# Shaping a nanobody against a Leptospiraceae dioxygenase

Target, a dioxygenase from Leptospiraceae: MIIVEGIDYIVIPTGDLDSTVKFYSELFDFETIEERSGEFAIMGLDNVNIKLLQLSGTKGALNDTKSPVISFVLDVDDFTEAIGELESKSIQIVKGPESRDGGEFLHFLDPSGNIIEINYKES

Starting nanobody (VHH): EVQLVESGGGLVQTGGSLRLSCTASGSISLGAAAGWYRQVPGTQYELVAGIFSLGYTSYEDSVKGRFTISRDNAKNTLYLQMNSLKPEDTGMYYCAGFDLSLYGRSWGQGTQVTVSS

The site includes a target strand surface bearing H107, L109 and I115, loops around L62, V94 and P111, and helix residues such as S19 and K89. Of the nanobody's binding loops, CDR1 meets target Q92, CDR2 covers target P111, and CDR3 lies across target V94 and the strands. Numbering is sequential along each chain and follows no antibody scheme.

All structures and outcomes here are computed predictions, and none has been measured in an experiment. Each round makes replacements in the baseline, meaning the best binder design so far.

## CDR3 and its partner loops

Round 1. How does the variant with S53H and Y103L compare with the baseline in predicted affinity?

Prediction: It falls far short. In the baseline, binder S53 hydrogen-bonds to the backbone of target L109, while binder Y103 rests against target K66, V94, K95, H107 and I115 and hydrogen-bonds to H107. The variant has no reliable modelled placement, and the two replacements' effects cannot be separated.

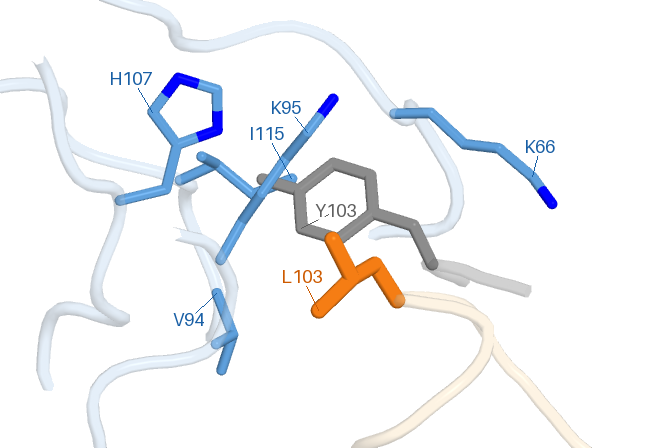
Y103L beside target V94, K95 and H107, with the old side chain gray, the new one orange and target residues blue. These views use one predicted model apiece and draw its polar contacts as dashes; the text follows the consensus of the predictions, so the two can differ.

Round 2. Does L102D compromise predicted recognition of the target?

Prediction: Yes, recognition is compromised. Binder L102 only grazes target K66. Aspartate could in principle pair with that lysine, but no dependable complex emerges, and so faint an original contact does not explain the loss.

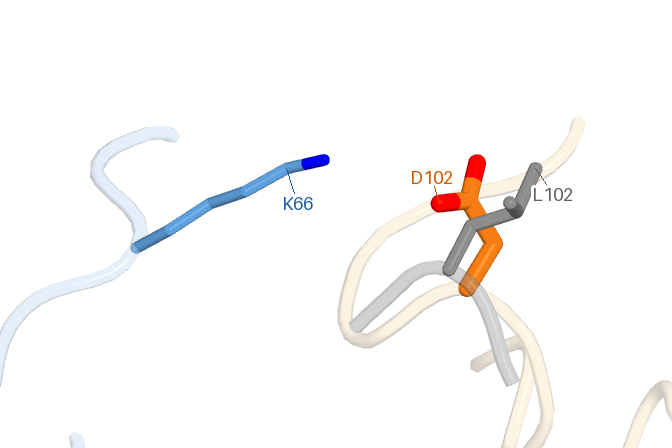
L102D beside target K66.

Round 3. Is the F98L variant expected to bind more strongly than the baseline?

Prediction: No, far more weakly. Binder F98, in CDR3, covers target V94 and L109, and with leucine the binding position becomes uncertain. Both side chains are hydrophobic, so this patch probably needs the ring's reach or flat face.

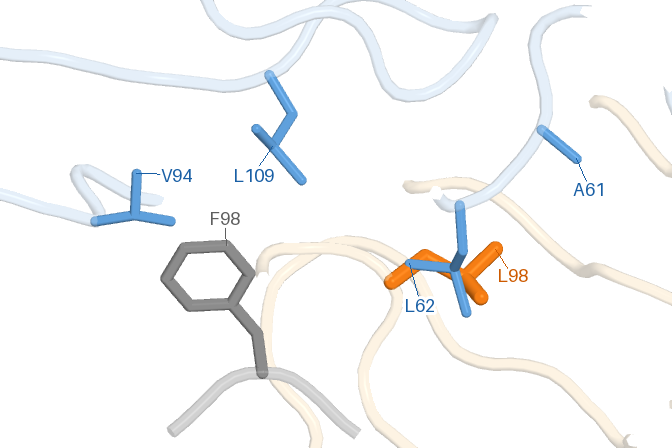
F98L, overlaid on the baseline pose, near target L62, V94 and L109.

Round 4. Would a variant with G35F and Y59S be expected to lose grip on the target?

Prediction: Yes, its grip would loosen greatly. Binder G35 in CDR1 just reaches target L62, and binder Y59 in CDR2 brushes target G57 and T58. The variant cannot be placed with confidence. A ring may crowd the glycine's space, though losing the tyrosine could also matter.

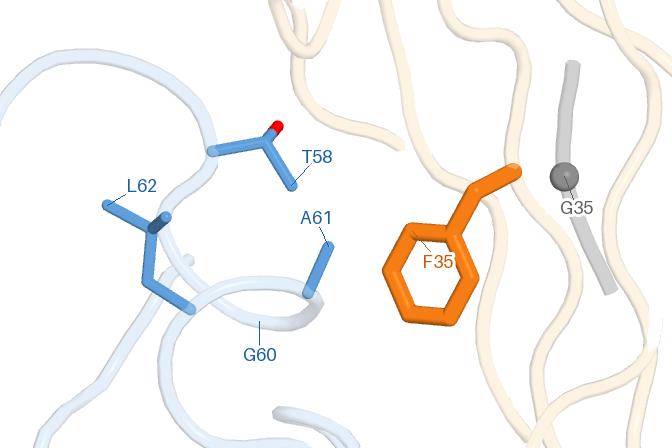
G35F near target T58, A61 and L62.

Round 5. Up, down or flat: where does predicted binding go after Y103F?

Prediction: Sharply down. Phenylalanine keeps the ring but lacks the hydroxyl that bonds to target H107, and the model finds no convincing arrangement. The hydroxyl plausibly holds this CDR3 ring in place.

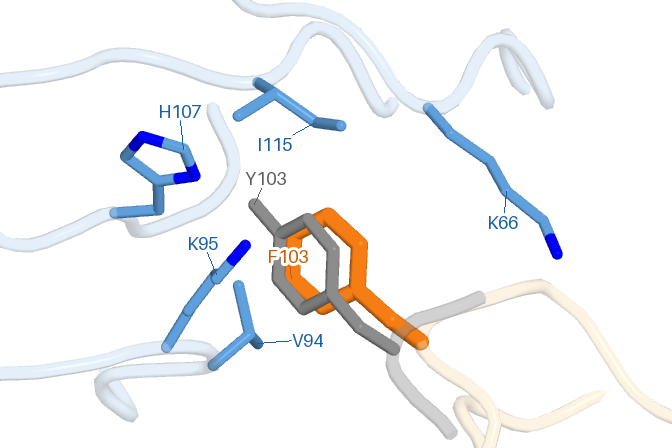
Y103F among target K66, V94, K95, H107 and I115.

## Along the target's loops

Round 6. How does the R105L variant compare with the baseline in predicted affinity?

Prediction: It outperforms the baseline and is carried forward. Binder R105, in CDR3, forms a salt bridge with target D64. Leucine instead lies against target L62 and D64, with a backbone hydrogen bond to D64. Elsewhere, binder A32 loses its contacts with target Q92 and L109. Exposed salt bridges often contribute little, so nonpolar packing and a backbone bond may be the better trade.

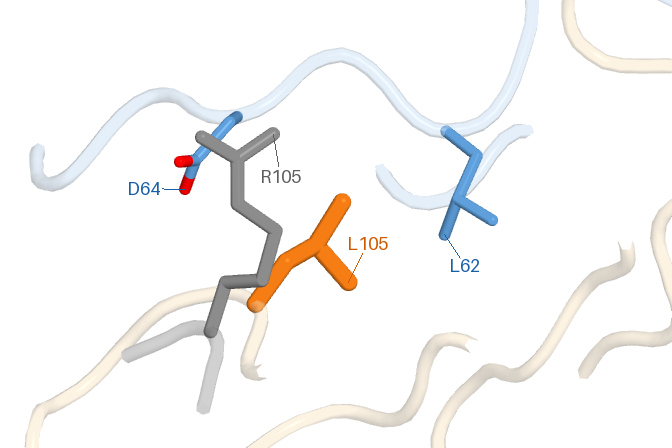
R105L beside target L62 and D64.

Round 7. Does S53R compromise modelled recognition of the target?

Prediction: Yes, severely. The small CDR2 serine bonds to the backbone of target L109, whereas the arginine variant yields no trustworthy complex. A long, charged side chain probably lacks room here, a reading consistent with the bulky histidine of round 1.

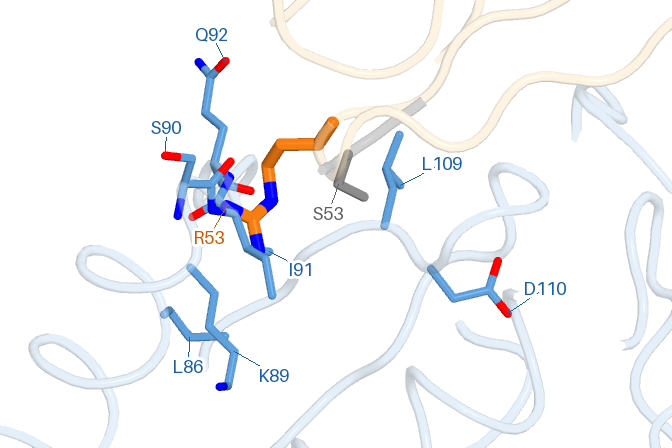
S53R, overlaid on the baseline pose, near target I91, Q92 and L109.

Round 8. Is the S58L variant a stronger predicted binder than the baseline?

Prediction: Yes, stronger, and S58L joins R105L in the baseline. Serine at this CDR2 position only skims target G15, G57, T58 and A61. Leucine settles against target G15, D16 and T58, apparently filling space that serine leaves open. Even polar loop residues offer carbon surfaces for such packing.

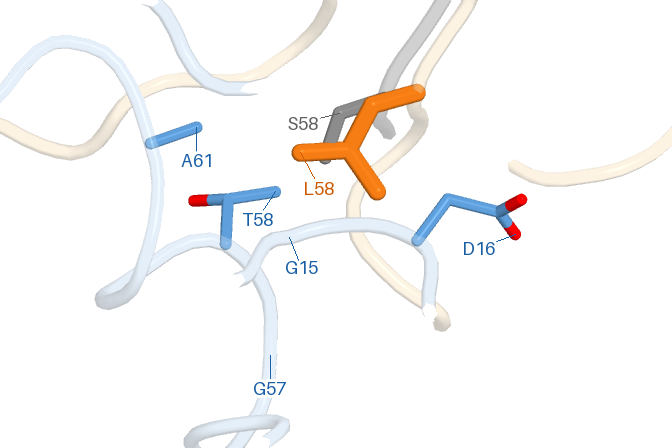
S58L near target G15, D16 and T58.

Round 9. Would the L100F variant be expected to lose grip?

Prediction: Yes, its grip would loosen. Binder L100, in CDR3, touches target V94, and phenylalanine reaches target Q92 as well. Binder A32 regains its backbone bond to that glutamine, but framework Y37 comes away from target L62. The larger ring may shift the nanobody, gaining contact on one side at the other's expense.

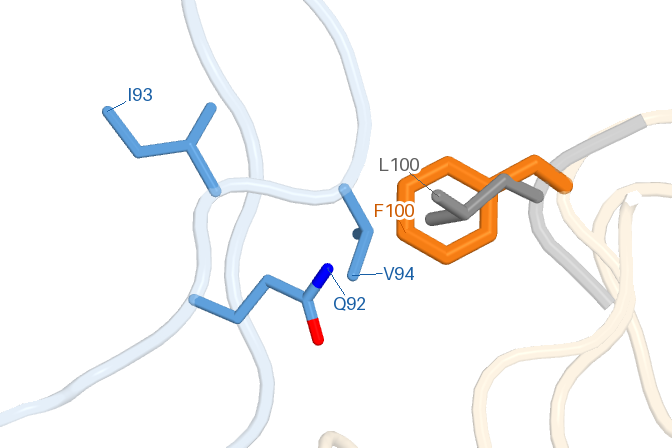
L100F beside target Q92, I93 and V94.

Round 10. Up, down or flat: where does predicted binding go after S29D and L58R?

Prediction: Far down. Binder S29, in CDR1, hydrogen-bonds to target Q92, and binder L58 sits against target G15, D16 and T58. With both positions charged, no reliable binding geometry appears, even though target D16 might suit an arginine. Either replacement, or both, could be responsible.

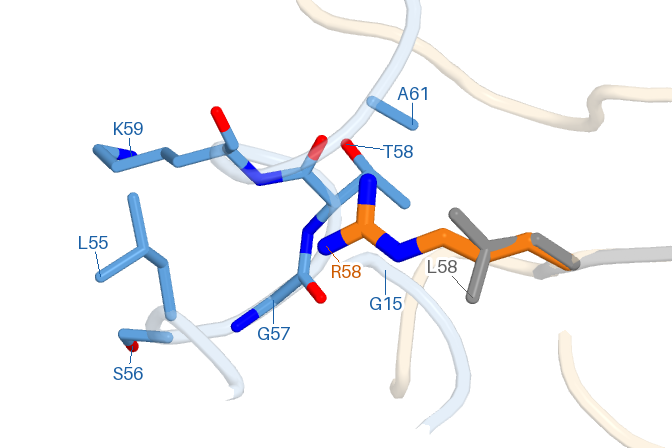
L58R, overlaid on the baseline pose, near target G15, T58 and K59.

## The aromatic side chains and their neighbours

Round 11. How does the F52W variant compare with the baseline in computed affinity?

Prediction: It falls far short. Binder F52, in CDR2, spans two target loops, touching A61 and L62 on one and P111, S112 and G113 on the other. Tryptophan loses target A61, and framework L47 parts from target L62. The larger ring probably fits this space poorly.

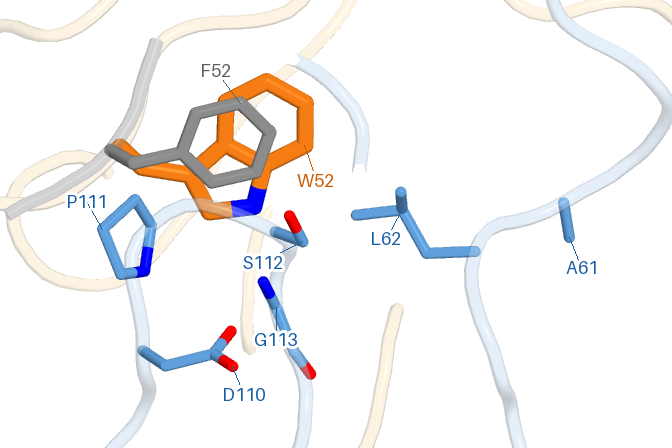
F52W among target A61, L62, P111, S112 and G113.

Round 12. Does F98L compromise predicted recognition when made in the present baseline?

Prediction: Yes, severely again. Without the ring over target V94 and L109, the nanobody's placement is once more uncertain. The binder's new leucines at 58 and 105 do not appear to compensate.

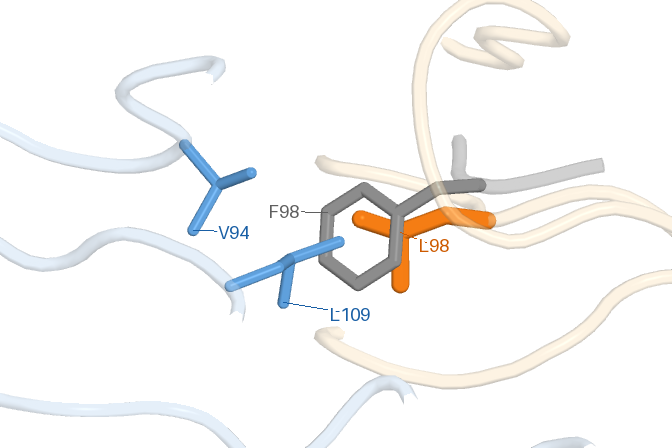
F98L beside target V94 and L109.

Round 13. Is the G104H variant expected to bind more strongly than the baseline?

Prediction: No, more weakly. Binder G104, in CDR3, hardly meets target D64 and K66, while histidine leans on K66. As in round 9, binder A32 regains its bond to target Q92 and binder Y37 loses its packing against target L62. Added bulk, or the loss of glycine's flexibility, may reseat the loop.

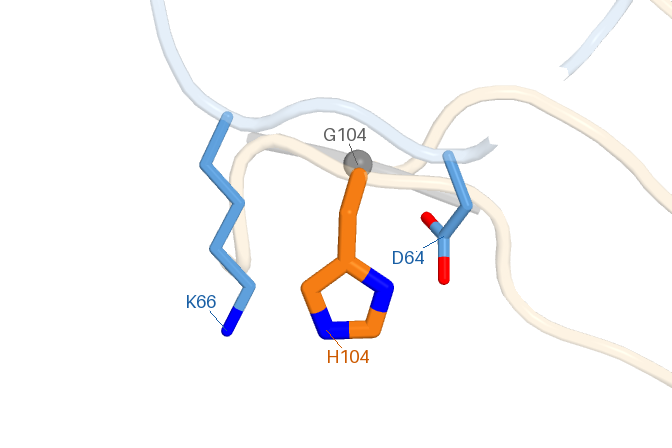
G104H beside target D64 and K66.

Round 14. Would Y103F be expected to loosen the present baseline's grip?

Prediction: Yes, greatly. Phenylalanine retains contact only with target K95, losing K66, V94, I115 and H107, including the hydrogen bond. Binder Y37 also stops packing against target L62. This supports the inference that the hydroxyl positions the whole ring.

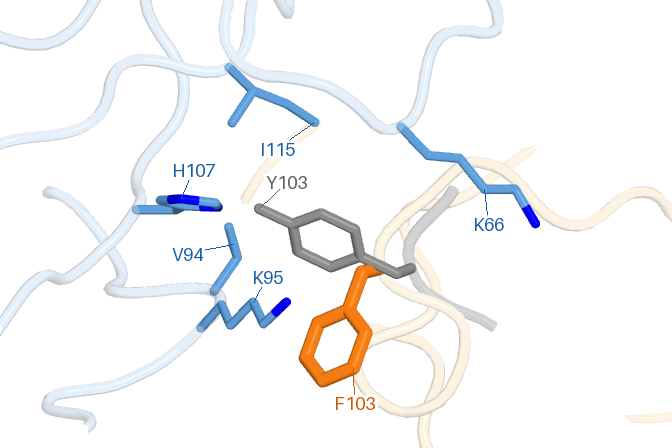
Y103F near target K66, V94, K95, H107 and I115.

Round 15. Up, down or flat: where does predicted binding go after F52L and L102F?

Prediction: Steeply down. Leucine at binder position 52 keeps target L62, P111 and S112 but gives up A61 and G113. Binder F102 makes fuller contact with target K66, while binder Y37 loses its packing against target L62. An underfilled space at 52 is a plausible cause, but this round does not isolate it.

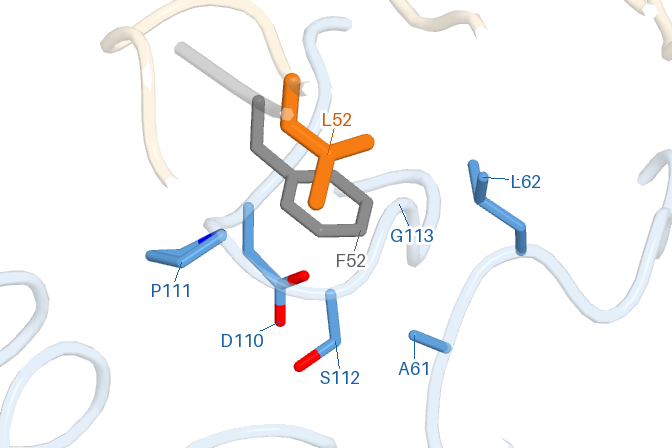
F52L among target A61, L62, P111, S112 and G113.

Round 16. How does the variant with S29G and Y103G compare with the baseline in predicted affinity?

Prediction: It trails by a wide margin. The glycines remove the serine that bonds to target Q92 and the tyrosine that bonds to target H107, and no credible complex results. The Y103F rounds suggest that losing tyrosine would suffice, leaving the part played by S29G unknown.

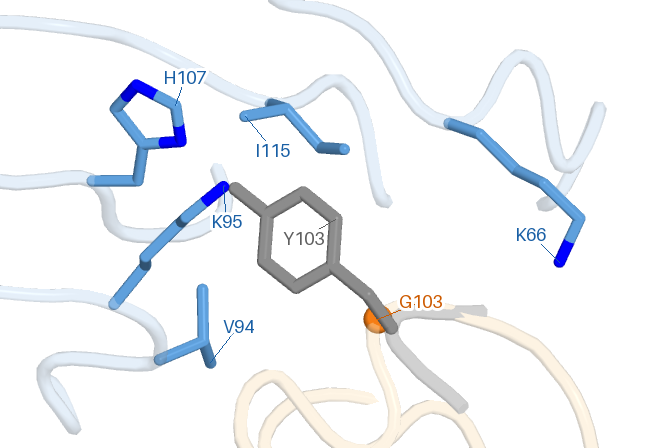
Y103G, overlaid on the baseline pose, near target V94, K95 and H107.

## CDR1 and CDR2 beside target K89 to Q92

Round 17. Do S29A and L54Q compromise predicted recognition of the target?

Prediction: No, recognition improves, and both enter the baseline. Binder A29 gives up serine's hydrogen bond to target Q92. Binder L54 touches target F23 and K89, whereas glutamine lies against target K89 and I91 and hydrogen-bonds to the K89 backbone. Binder A32 regains target L109, while binder Y37 loses a bond to the backbone of target L62. An amide suits exposed backbone near a helix end, but neither replacement can be credited alone.

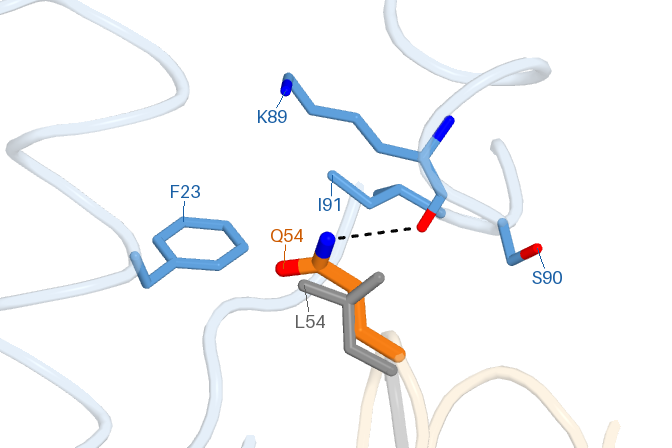
L54Q near target F23, K89, S90 and I91.

Round 18. Is the A32H variant a stronger predicted binder than the baseline?

Prediction: No, far weaker. Binder A32, in CDR1, rests on target L109. Histidine instead contacts target Q92 and V94 and hydrogen-bonds to Q92. Binder Y37 recovers its bond to target L62 and binder F98 reaches target I115, but binder S53 loses its bond to target L109 and binder Q54 its packing against target K89. The bulkier residue may push CDR2 out of position, outweighing the new contacts.

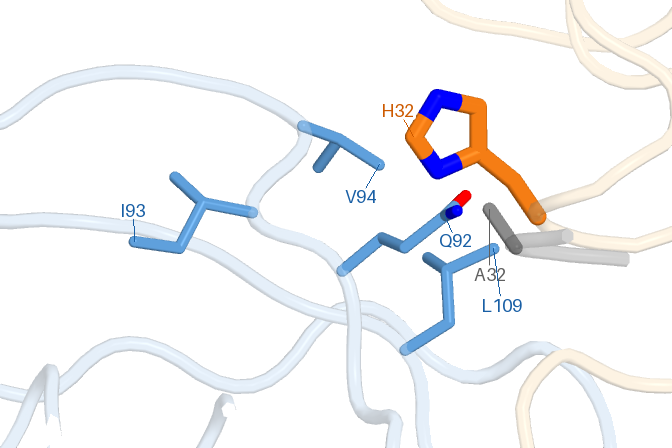
A32H near target Q92, V94 and L109.

Round 19. Would the Q54G variant be expected to lose grip?

Prediction: No, its grip stays about the same, and the baseline keeps Q54. Glycine trades glutamine's contacts with target K89 and I91 for a backbone-to-backbone hydrogen bond with target S90. Binder S53 switches its bond from the backbone of target L109 to that of Q92, and binder F52 loses target A61. The new bonds may compensate for the missing side chain.

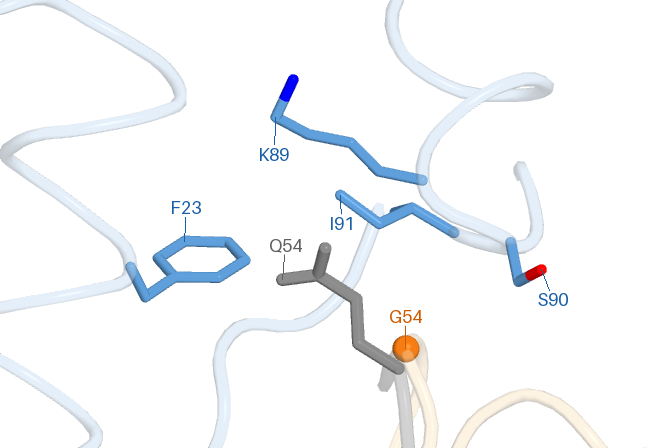
Q54G near target K89, S90 and I91.

## The interface as a whole

The best design comes from round 17 and carries S29A, L54Q, S58L and R105L. It is predicted to bind far better than the starting nanobody, with a confidently modelled interface.

Final sequence: EVQLVESGGGLVQTGGSLRLSCTASGSIALGAAAGWYRQVPGTQYELVAGIFSQGYTLYEDSVKGRFTISRDNAKNTLYLQMNSLKPEDTGMYYCAGFDLSLYGLSWGQGTQVTVSS

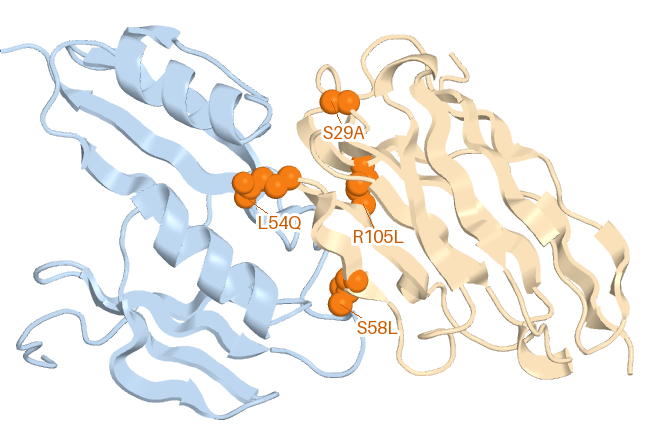
The final complex, with the target pale blue, the binder pale orange and side chains that differ from the start as orange spheres.

What does this target want from a binder? The predictions favor an interface carried by aromatic residues of particular shapes: binder F52 between target L62 and P111, binder F98 over target V94 and L109, and binder Y103 with its hydroxyl available to target H107. Around these, they favor leucine at binder position 58, against target G15, D16 and T58, and at 105, against target L62 and D64. Leucine also fares better than phenylalanine at binder position 100 and aspartate at 102.

Small residues are preferred at binder A32, S53 and G104. Binder position 54 accepts glutamine or glycine, each bonding to target backbone, and alanine is acceptable at 29, at least alongside those residues.

The predictions argue against enlarging the small residues at 32, 53 and 104, resizing the rings, or removing the tyrosine hydroxyl. They also caution against judging a replacement by its own new contacts, since several variants gain locally, lose contact elsewhere and are predicted to bind more weakly.